How does a binder grip a surface where greasy side chains, polar groups and stretches of backbone lie side by side? Burying the greasy parts can pay, but every polar group covered along the way gives up water and needs a new partner. That is the problem posed by our site, a patch of helices and loops on a DUF4286 family protein from Sphingomonadaceae.

Here is the target: MASYILVVPSNAKPGQDEEYNRWYDDTHLGDLLAIPGVTKGRRFNADPASPSPPEANYLAIYEIEAEDGAEVLAELGRRAQAGEMEISPTLDTASARMMLYKAR

And here is the starting binder, a nanobody of 120 residues: QVQLQESGGGLVQAGGSLRLSCAASGRDFDDLNFAWFRQTPGKEREFVAAILSFGQFRLYADSVKGRLTISRGNAKNTVSLQMNVLKPDDTAVYYCAASEDNRPAKYDYWGQGTQVTVSS

A model of the two together, with the target as the first chain:
């Protein structure tokens, strides 16, 4: 068993932040938390105090407990490909990154 | 309205490599999920690989894992399928397909296909 975080910066499409945030908060976080191994999820705004520009305006961080974090990501991809997760048309999908870090 | 054009097919010897490309036009490339399917005569179309717009997830059929790599070239609005260690069983017509970013399971857009032939 190992601990990971999944770091997911993304943007809304221009002018669509309100609906994007509603979908993310009301639907998307829950869909990620339903994946076996995902234990927590929290969202953050880019902050103007940041010394370097954040990669995107919004960030989600998920905590994962699993023997192999790659299998958690594979299940996420399978659900997305199968249409089992709602993906809002307000998400700028090209901006989205998914970065996995393992606890030291 | 999305138009897809495959290229890069051809004849290759077993053990060789081939790179297929799919050029997309008519819509914002970044708003699309892409997949490759293949079909041999008399058989149903078989999923090969997908690259989702969300998170840039890459998915592969078990039969091709480790030998084929899907990638996305945003600067050229192309999707590629790098095919290594080719086998006669990989002989098929390969199709590029696309879906809307919020409907990744619904491939509404298809190319005409490109023939890949692997000789022993």
């Amino acid at each position: 068993m190992a601990s990971y975080i999944l770091v997911v910066p993304s943007n809304a499409k221009p002018g669509q932040d309100e609906e994007y945030n509603r979908w993310y908060d009301d639907t998307h976080l829950g869909d990620l938390l339903a994946i076996p191994g995902v234990t927590k999820g929290r969202r953050f705004n880019a902050d103007p105090a940041s010394p370097s520009p954040p990669e995107a305006n919004y960030l989600a961080i998920y905590e994962i407990e699993a023997e192999d974090g790659a299998e958690v990501l594979a299940e996420l991809g399978r659900r997305a490909q199968a249409g089992e997760m709602e993906i809002s048309p307000t998400l700028d999908t090209a901006s989205a990154r998914m970065m996995l870090y393992k606890a030291r | 309205q999305v138009q897809l054009q495959e290229s890069g097919g051809g004849l290759v010897q077993a053990g060789g490599s081939l790179r297929l490309s799919c050029a997309a036009s008519g819509r914002d490339f970044d708003d699309l999920n892409f997949a490759w399917f293949r079909q041999t005569p008399g058989k149903e179309r078989e999923f090969v690989a997908a690259i989702l717009s969300f998170g840039q997830f890459r998915l592969y059929a078990d039969s091709v894992k480790g030998r084929l790599t899907i990638s996305r070239g945003n600067a050229k609005n192309t999707v590629s399928l790098q095919m290594n260690v080719l086998k006669p069983d990989d002989t098929a017509v390969y199709y590029c397909a696309a879906s809307e970013d919020n409907r990744p399971a619904k491939y509404d857009y298809w190319g005409q296909g490109t023939q890949v032939t692997v000789s022993s």

Every structure and every effect on binding that we discuss is predicted by computation, not measured. Residues are numbered sequentially along each chain, without an antibody numbering scheme. A script chooses the substitutions, and each variant is made from and compared with the parent, the best design up to that point. At the outset, the nanobody cannot be placed reliably on the target.

## Variant 1: position 30

We begin with p.Asp30Met, which trades a charge in the binder's CDR1 loop for a flexible, nonpolar chain. With no dependable starting complex, we cannot say what Asp30 touches. The predicted effect is neutral. The placement remains uncertain, and the parent stays.

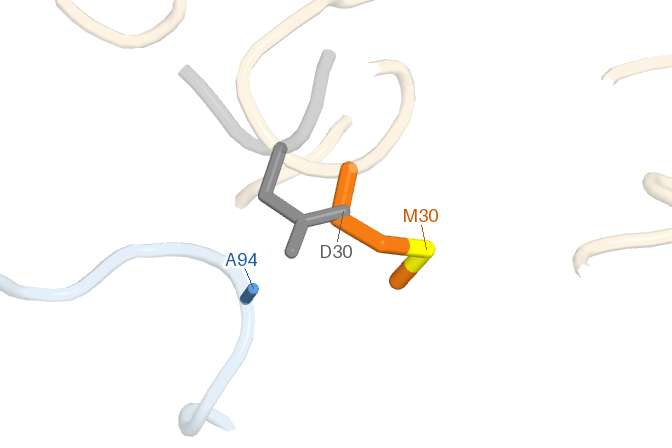
The p.Asp30Met substitution near target Ala94, with the old side chain gray, the new one orange and target residues blue, as in all the close-ups. Each close-up shows one of several predicted models, with close polar atoms joined by dashes; the text goes by what most predictions agree on, which may be fewer bonds.

## Variant 2: position 57

Next comes p.Phe57Leu in CDR2, again at a residue whose contacts are unknown. This is computed to be favorable, and it becomes the parent. A credible complex now appears, with Leu57 against the target's helical Leu73, Leu76 and Gly77. Glycine leaves a shallow hollow on a helix, and a branched leucine may fit there better than a flat ring.

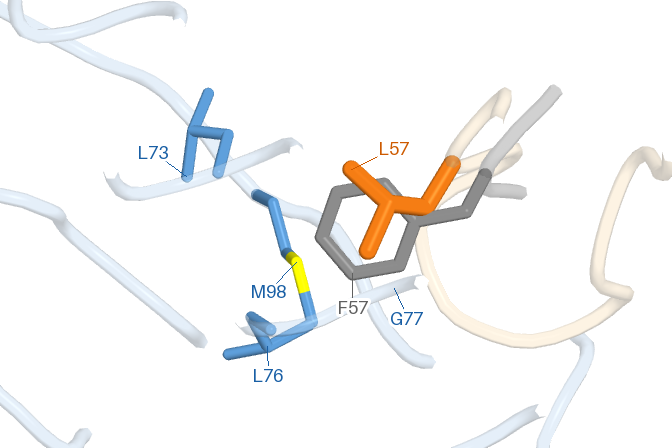
The p.Phe57Leu substitution with target Leu73, Leu76, Gly77 and Met98.

## Variant 3: position 52

In CDR2, p.Leu52Lys replaces a side chain that only grazes target Gly77, Ala80 and Gln81. The predicted effect is strongly negative, so we keep the parent. The complex is no longer well defined. Plausibly, this largely uncharged stretch of helix offers lysine nothing to compensate for the water it would shed.

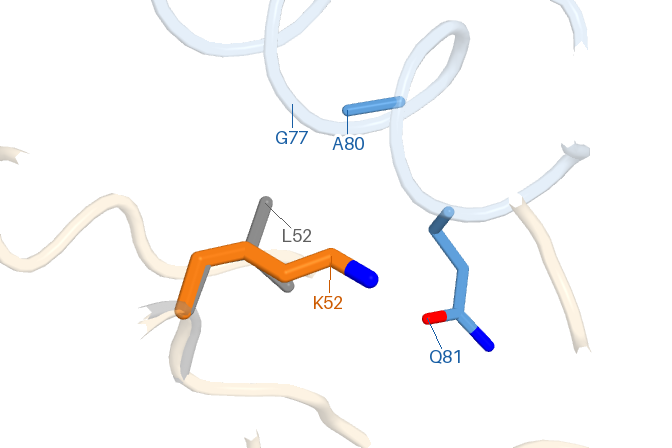
The p.Leu52Lys variant laid onto the parent's pose, with target Gly77, Ala80 and Gln81.

## Variant 4: positions 52 and 59

Now take p.Leu52Pro + p.Leu59Ile. Leu52 lightly meets the same helix, while Leu59, also in CDR2, rests on target Gly77 and Gln81. The pair is computed to be highly unfavorable and is dropped. No trustworthy placement survives. Proline could distort the binder's backbone, but we cannot separate its effect from the isoleucine's.

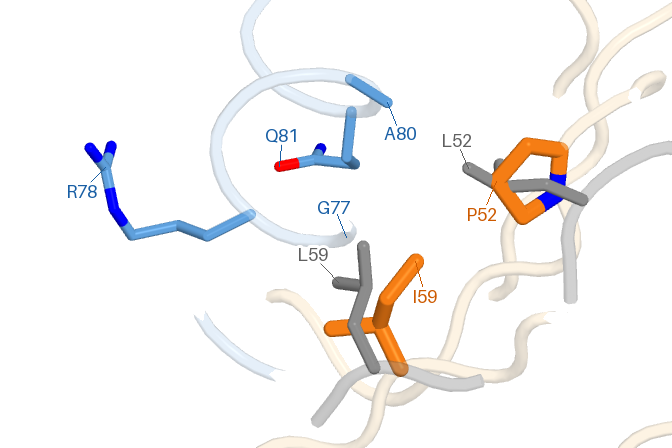
The p.Leu52Pro + p.Leu59Ile substitutions with target Gly77, Arg78, Ala80 and Gln81.

## Variant 5: positions 54 and 102

With p.Phe54Asn + p.Asn102Tyr, one loop gives up a ring and another receives one. Phe54 in CDR2 lies against target Thr93 and Met98, and Asn102 in CDR3 against Ile87 and Pro89. Here the predicted effect is sharply negative, and the parent stands. The binder's position becomes uncertain. Lost nonpolar contact at 54 or crowding at 102 could be responsible.

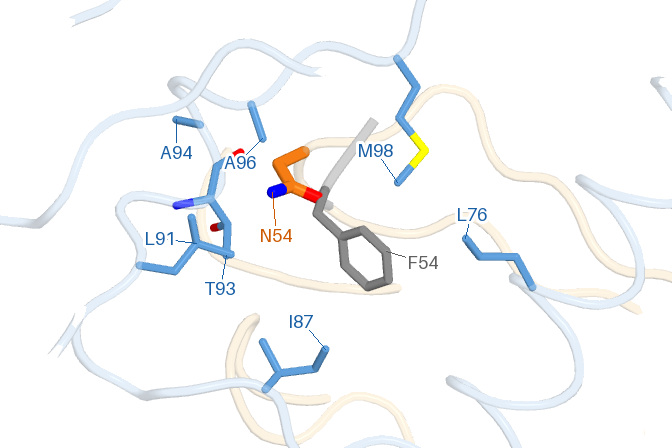
The p.Phe54Asn substitution laid onto the parent's pose, with target residues including Ile87, Leu91, Thr93 and Met98.

## Variant 6: positions 54 and 101

Consider p.Phe54Tyr + p.Asp101Ile. Phe54 contacts target Thr93 and Met98, while Asp101 in CDR3 touches Thr93 and hydrogen-bonds to it. The predicted effect is positive, and both substitutions go forward.

Tyr54 hydrogen-bonds to target His28 and nestles among His28, Ile87, Leu91, Ala96 and Met98. Ile101 meets target Ile87, and Thr93 finds new hydrogen-bond partners in the binder's Asp31 and Asp30 backbone. A few contacts elsewhere lapse, including Leu57's with target Leu73. Both new residues seem matched to their surroundings, so neither gets sole credit.

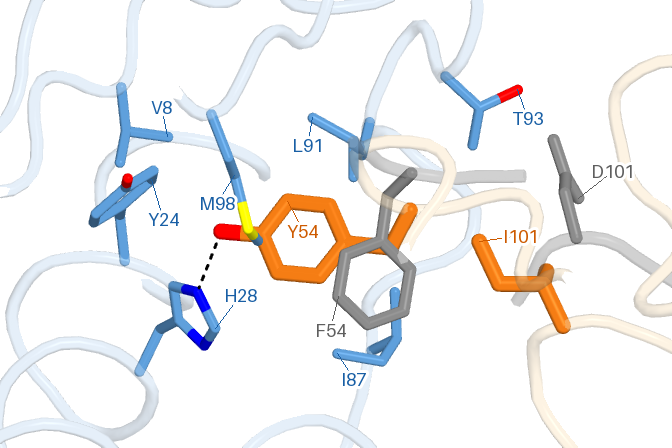
The p.Phe54Tyr + p.Asp101Ile substitutions with target residues including His28, Ile87, Leu91, Thr93 and Met98.

## Variant 7: positions 59 and 105

We turn to p.Leu59Val + p.Ala105Gln. Leu59 now covers target Gly77, Arg78 and Gln81. Ala105 in CDR3 touches Ala82 and makes a backbone-to-backbone hydrogen bond with Gln81. Together the changes are computed to be favorable, giving a new parent.

Val59 keeps the leucine's partners, Gln105 still bonds to the Gln81 backbone and touches Ala82, and binder Leu52 settles against target Ala80. A snugger fit along the helix is a possible reason, though the two contributions cannot be separated.

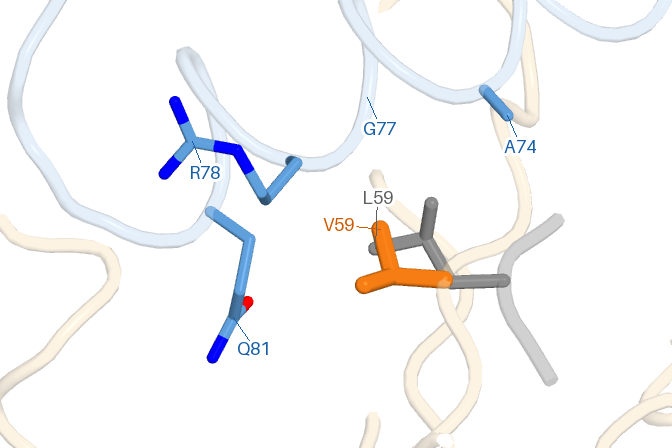
The p.Leu59Val substitution with target Ala74, Gly77, Arg78 and Gln81.

## Variant 8: positions 54 and 102

Two side chains shrink in p.Tyr54Ser + p.Asn102Gly. Tyr54 bonds to target His28 and contacts Ile87, Leu91 and Met98, whereas Asn102 just brushes Ile87. The result is computed to be very unfavorable, and neither change is kept. The binder has no reliable placement. Serine probably cannot fill the ring's space, although glycine may also loosen CDR3.

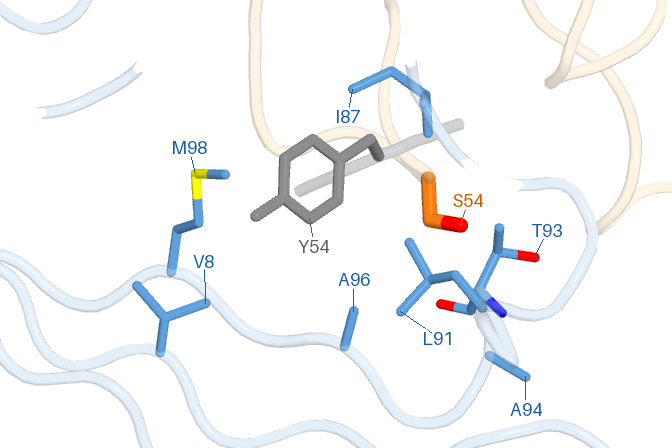
The p.Tyr54Ser substitution laid onto the parent's pose, with target residues including Ile87, Leu91, Thr93 and Met98.

## Variant 9: position 58

The substitution p.Arg58Thr alters a CDR2 residue with no persistent contact to the target. Its predicted effect is positive, and it joins the parent. Thr58 stays clear of the target too. Elsewhere, Tyr54 exchanges target Leu91 for Leu76, and Ile101 leaves Thr93. An influence on loop shape is conceivable, but the contacts do not explain the gain.

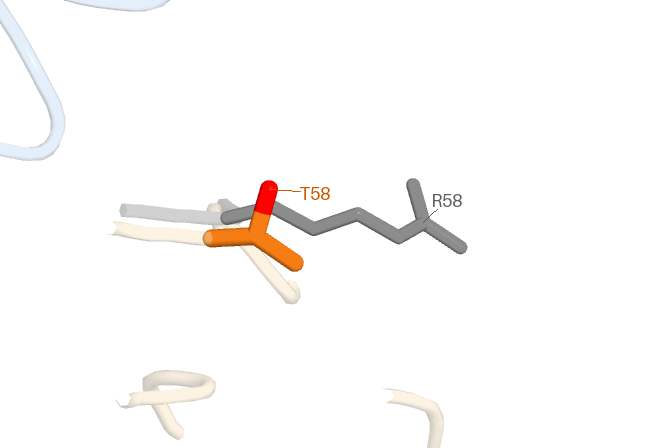
The p.Arg58Thr substitution, with no target residue close enough to be drawn.

## Variant 10: positions 30 and 52

In p.Asp30Ala + p.Leu52Gly, we change Asp30, whose backbone bonds to target Thr93, and Leu52, now seated on Gly77, Ala80 and Gln81. We get a large negative predicted effect and retain the parent.

Ala30 preserves the backbone bond and adds target Ala94, but Gly52 loses touch with the helix. Among other shifts, binder Asp31 loses its salt bridge to target Lys13. The missing leucine is the likelier cause, given the other results at 52, though it is not isolated here.

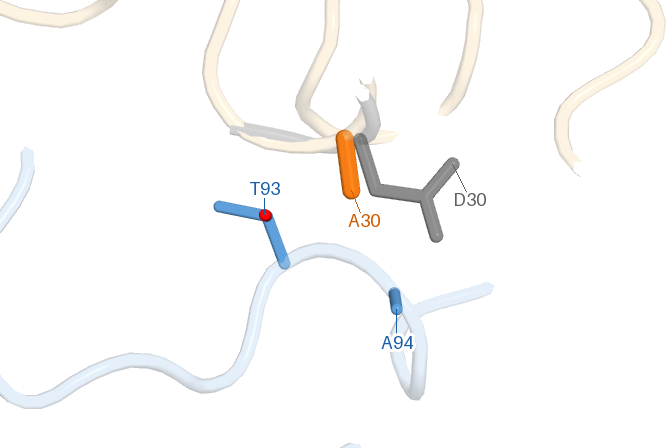
The p.Asp30Ala substitution with target Thr93 and Ala94.

## Variant 11: positions 53 and 104

Bulk arrives with p.Ser53Arg + p.Pro104Phe. Ser53 in CDR2 skims target Thr93, and Pro104 in CDR3 sits against Gln81 and Gly83. This combination is computed to be strongly unfavorable, leaving the parent in place. The complex cannot be modelled with confidence. Either large residue might crowd the interface, and removing proline may relax the loop.

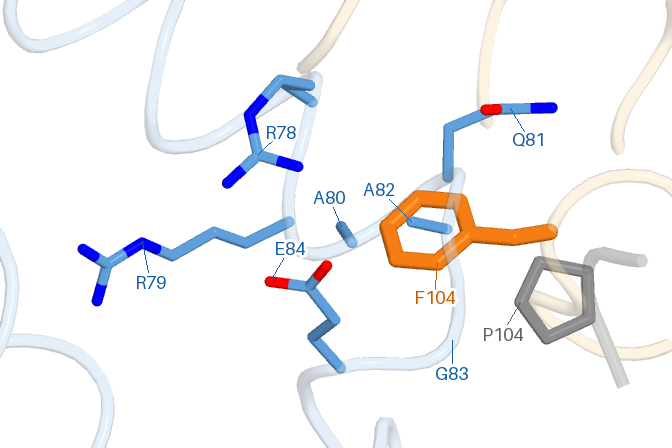
The p.Pro104Phe substitution laid onto the parent's pose, with the target stretch from Arg78 to Glu84.

## Variant 12: position 54

On its own, p.Tyr54Thr replaces the ring that bonds to target His28 and contacts Leu76, Ile87 and Met98. The predicted effect is negative by a wide margin, so tyrosine stays. Thr54 reaches only Ile87 and Leu91, and the His28 bond is gone. A hydroxyl alone is apparently not enough: it seems to need a ring to fill the space and carry it to the histidine.

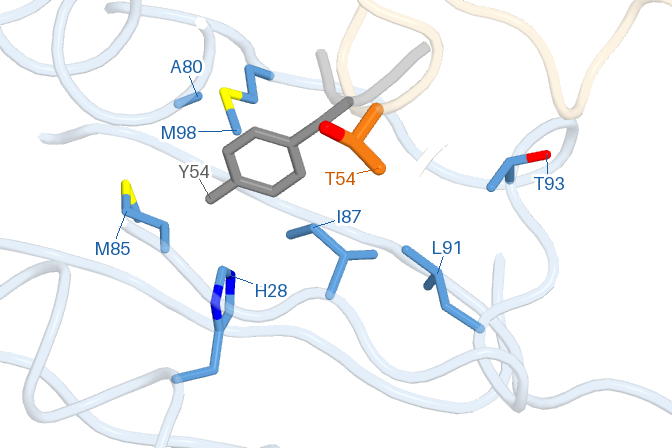
The p.Tyr54Thr substitution with target residues including His28, Ile87, Leu91 and Met98.

## Variant 13: position 107

In CDR3, p.Tyr107Arg changes a residue that hydrogen-bonds to target Gln81. It is computed to be unfavorable and is set aside. Arg107 makes only glancing contact with Gln81, which also loses a hydrogen bond from binder Gln105 and its contact with framework Phe47. Arginine can donate hydrogen bonds, but the rigid tyrosine may organize this cluster better.

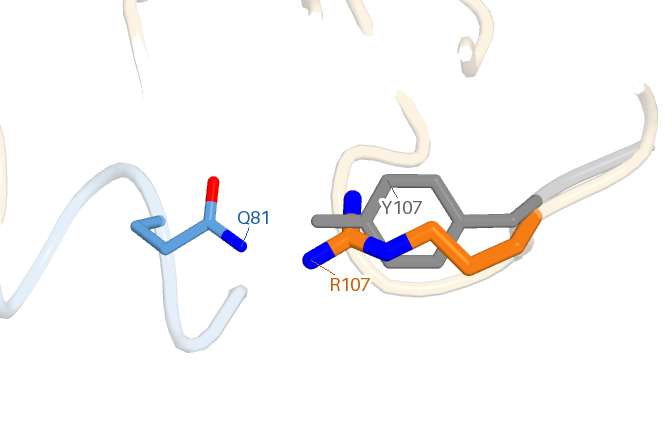
The p.Tyr107Arg substitution with target Gln81.

## Variant 14: position 105

Next is p.Gln105Tyr. In this parent, Gln105 bonds to both the backbone and the side chain of target Gln81 and touches Ala82. The predicted effect is negative, and the parent is unchanged. Tyr105 lies on Ala82 and Gly83 without bonding to Gln81, and binder Asp31 loses its bond to target Thr93. The added surface seems a poor trade for those polar contacts.

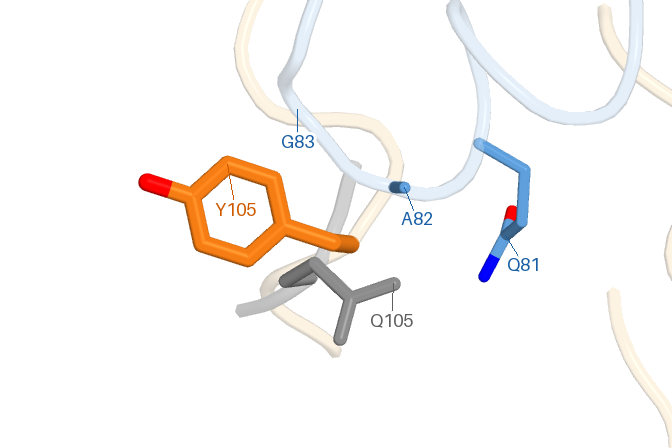
The p.Gln105Tyr substitution with target Gln81, Ala82 and Gly83.

## Variant 15: position 102

With p.Asn102Leu, a nonpolar residue replaces one of similar size that lightly touches target Ile87 and Pro89. The change is computed to be unfavorable, so asparagine remains. Leu102 does rest on Pro89, but binder Ile101 loses that contact, and Phe47 and Tyr54 lose Gln81 and Leu76, respectively. Perhaps the leucine displaces its neighbor and shifts the binder.

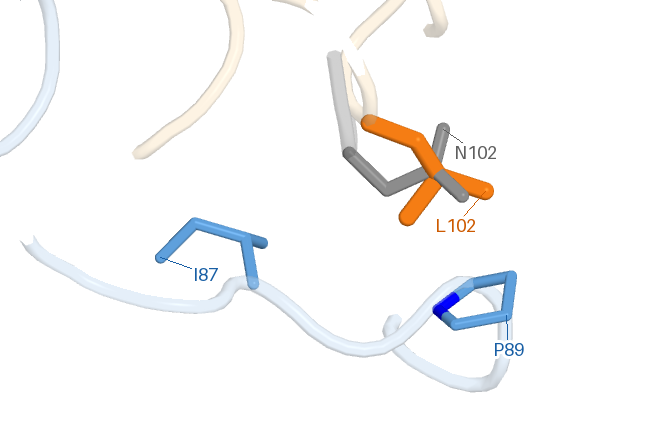
The p.Asn102Leu substitution with target Ile87 and Pro89.

## Variant 16: position 53

The substitution p.Ser53Ala removes a hydroxyl from a residue in faint contact with target Thr93. Here the predicted effect is positive, and we have a new parent. Ala53 touches Thr93 just as faintly, and nothing else changes, so the contacts offer no explanation. Shedding a poorly paired hydroxyl is one guess.

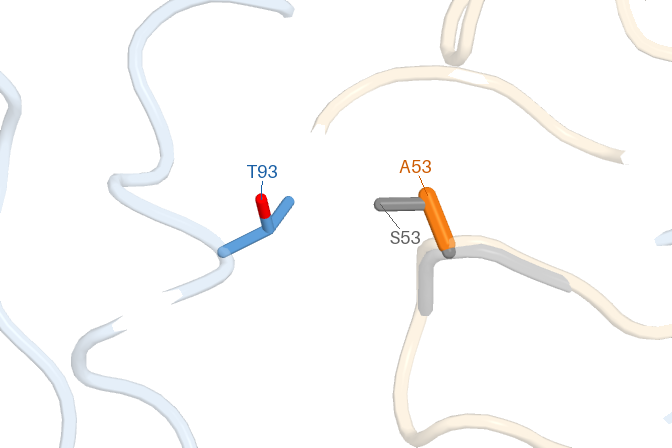
The p.Ser53Ala substitution with target Thr93.

## Variant 17: position 105

Now p.Gln105Phe replaces the glutamine that bonds to target Gln81 and leans on Ala82. This is computed to be highly unfavorable, and the parent is kept. Phe105 covers Ala82 and Gly83 with no bond to Gln81, while binder Tyr54 loses target Ala80. As with tyrosine here, a ring seems unable to stand in for the hydrogen bonds.

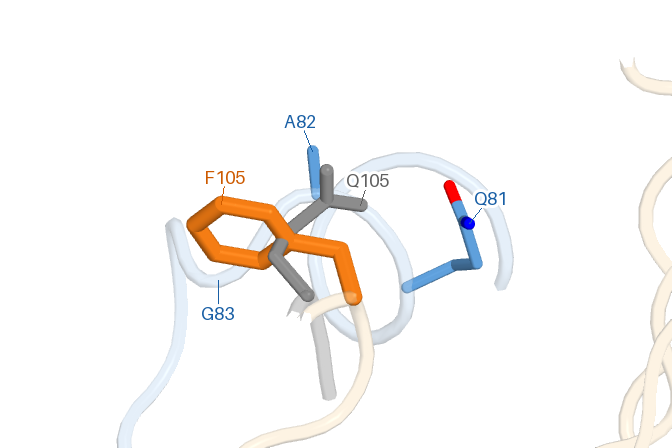
The p.Gln105Phe substitution with target Gln81, Ala82 and Gly83.

## What this target asks for

The best design is variant 16, which carries p.Ser53Ala + p.Phe54Tyr + p.Phe57Leu + p.Arg58Thr + p.Leu59Val + p.Asp101Ile + p.Ala105Gln. Its predicted binding is far more favorable than the start's, and its interface is modelled with confidence.

Its sequence is: QVQLQESGGGLVQAGGSLRLSCAASGRDFDDLNFAWFRQTPGKEREFVAAILAYGQLTVYADSVKGRLTISRGNAKNTVSLQMNVLKPDDTAVYYCAASEINRPQKYDYWGQGTQVTVSS

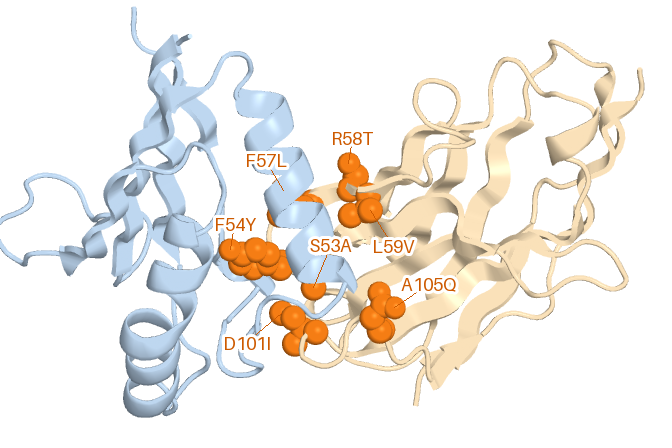
The whole final complex, with the target pale blue, the binder pale orange and side chains that differ from the start as orange spheres.

The predictions favor a nonpolar center secured by hydrogen bonds. Binder Tyr54 lies among target Leu76, Ala80, Ile87 and Met98 and bonds to His28. Aliphatic residues, Leu52, Leu57 and Val59, cover the target helix around Gly77, while Ile101 meets Ile87 and Pro89.

Target Gln81 is the polar hub, taking hydrogen bonds from binder Gln105 and Tyr107, with Phe47 and Pro104 alongside. In CDR1, the Asp30 backbone and Asp31 bond to target Thr93, and Asp31 pairs with Lys13, though Asp31 is never varied. Alanine at binder position 53 and threonine at 58 are also favored, for reasons that remain unclear.

The predictions argue against a small polar residue at 54, lysine at 52, leucine at 102, aromatic rings at 105 and arginine at 107. Proline or glycine at 52, and bulk at 53 or 104, are suspect but tested only in pairs. On this target, extra nonpolar surface is predicted to be a poor bargain when it costs a hydrogen bond to Gln81.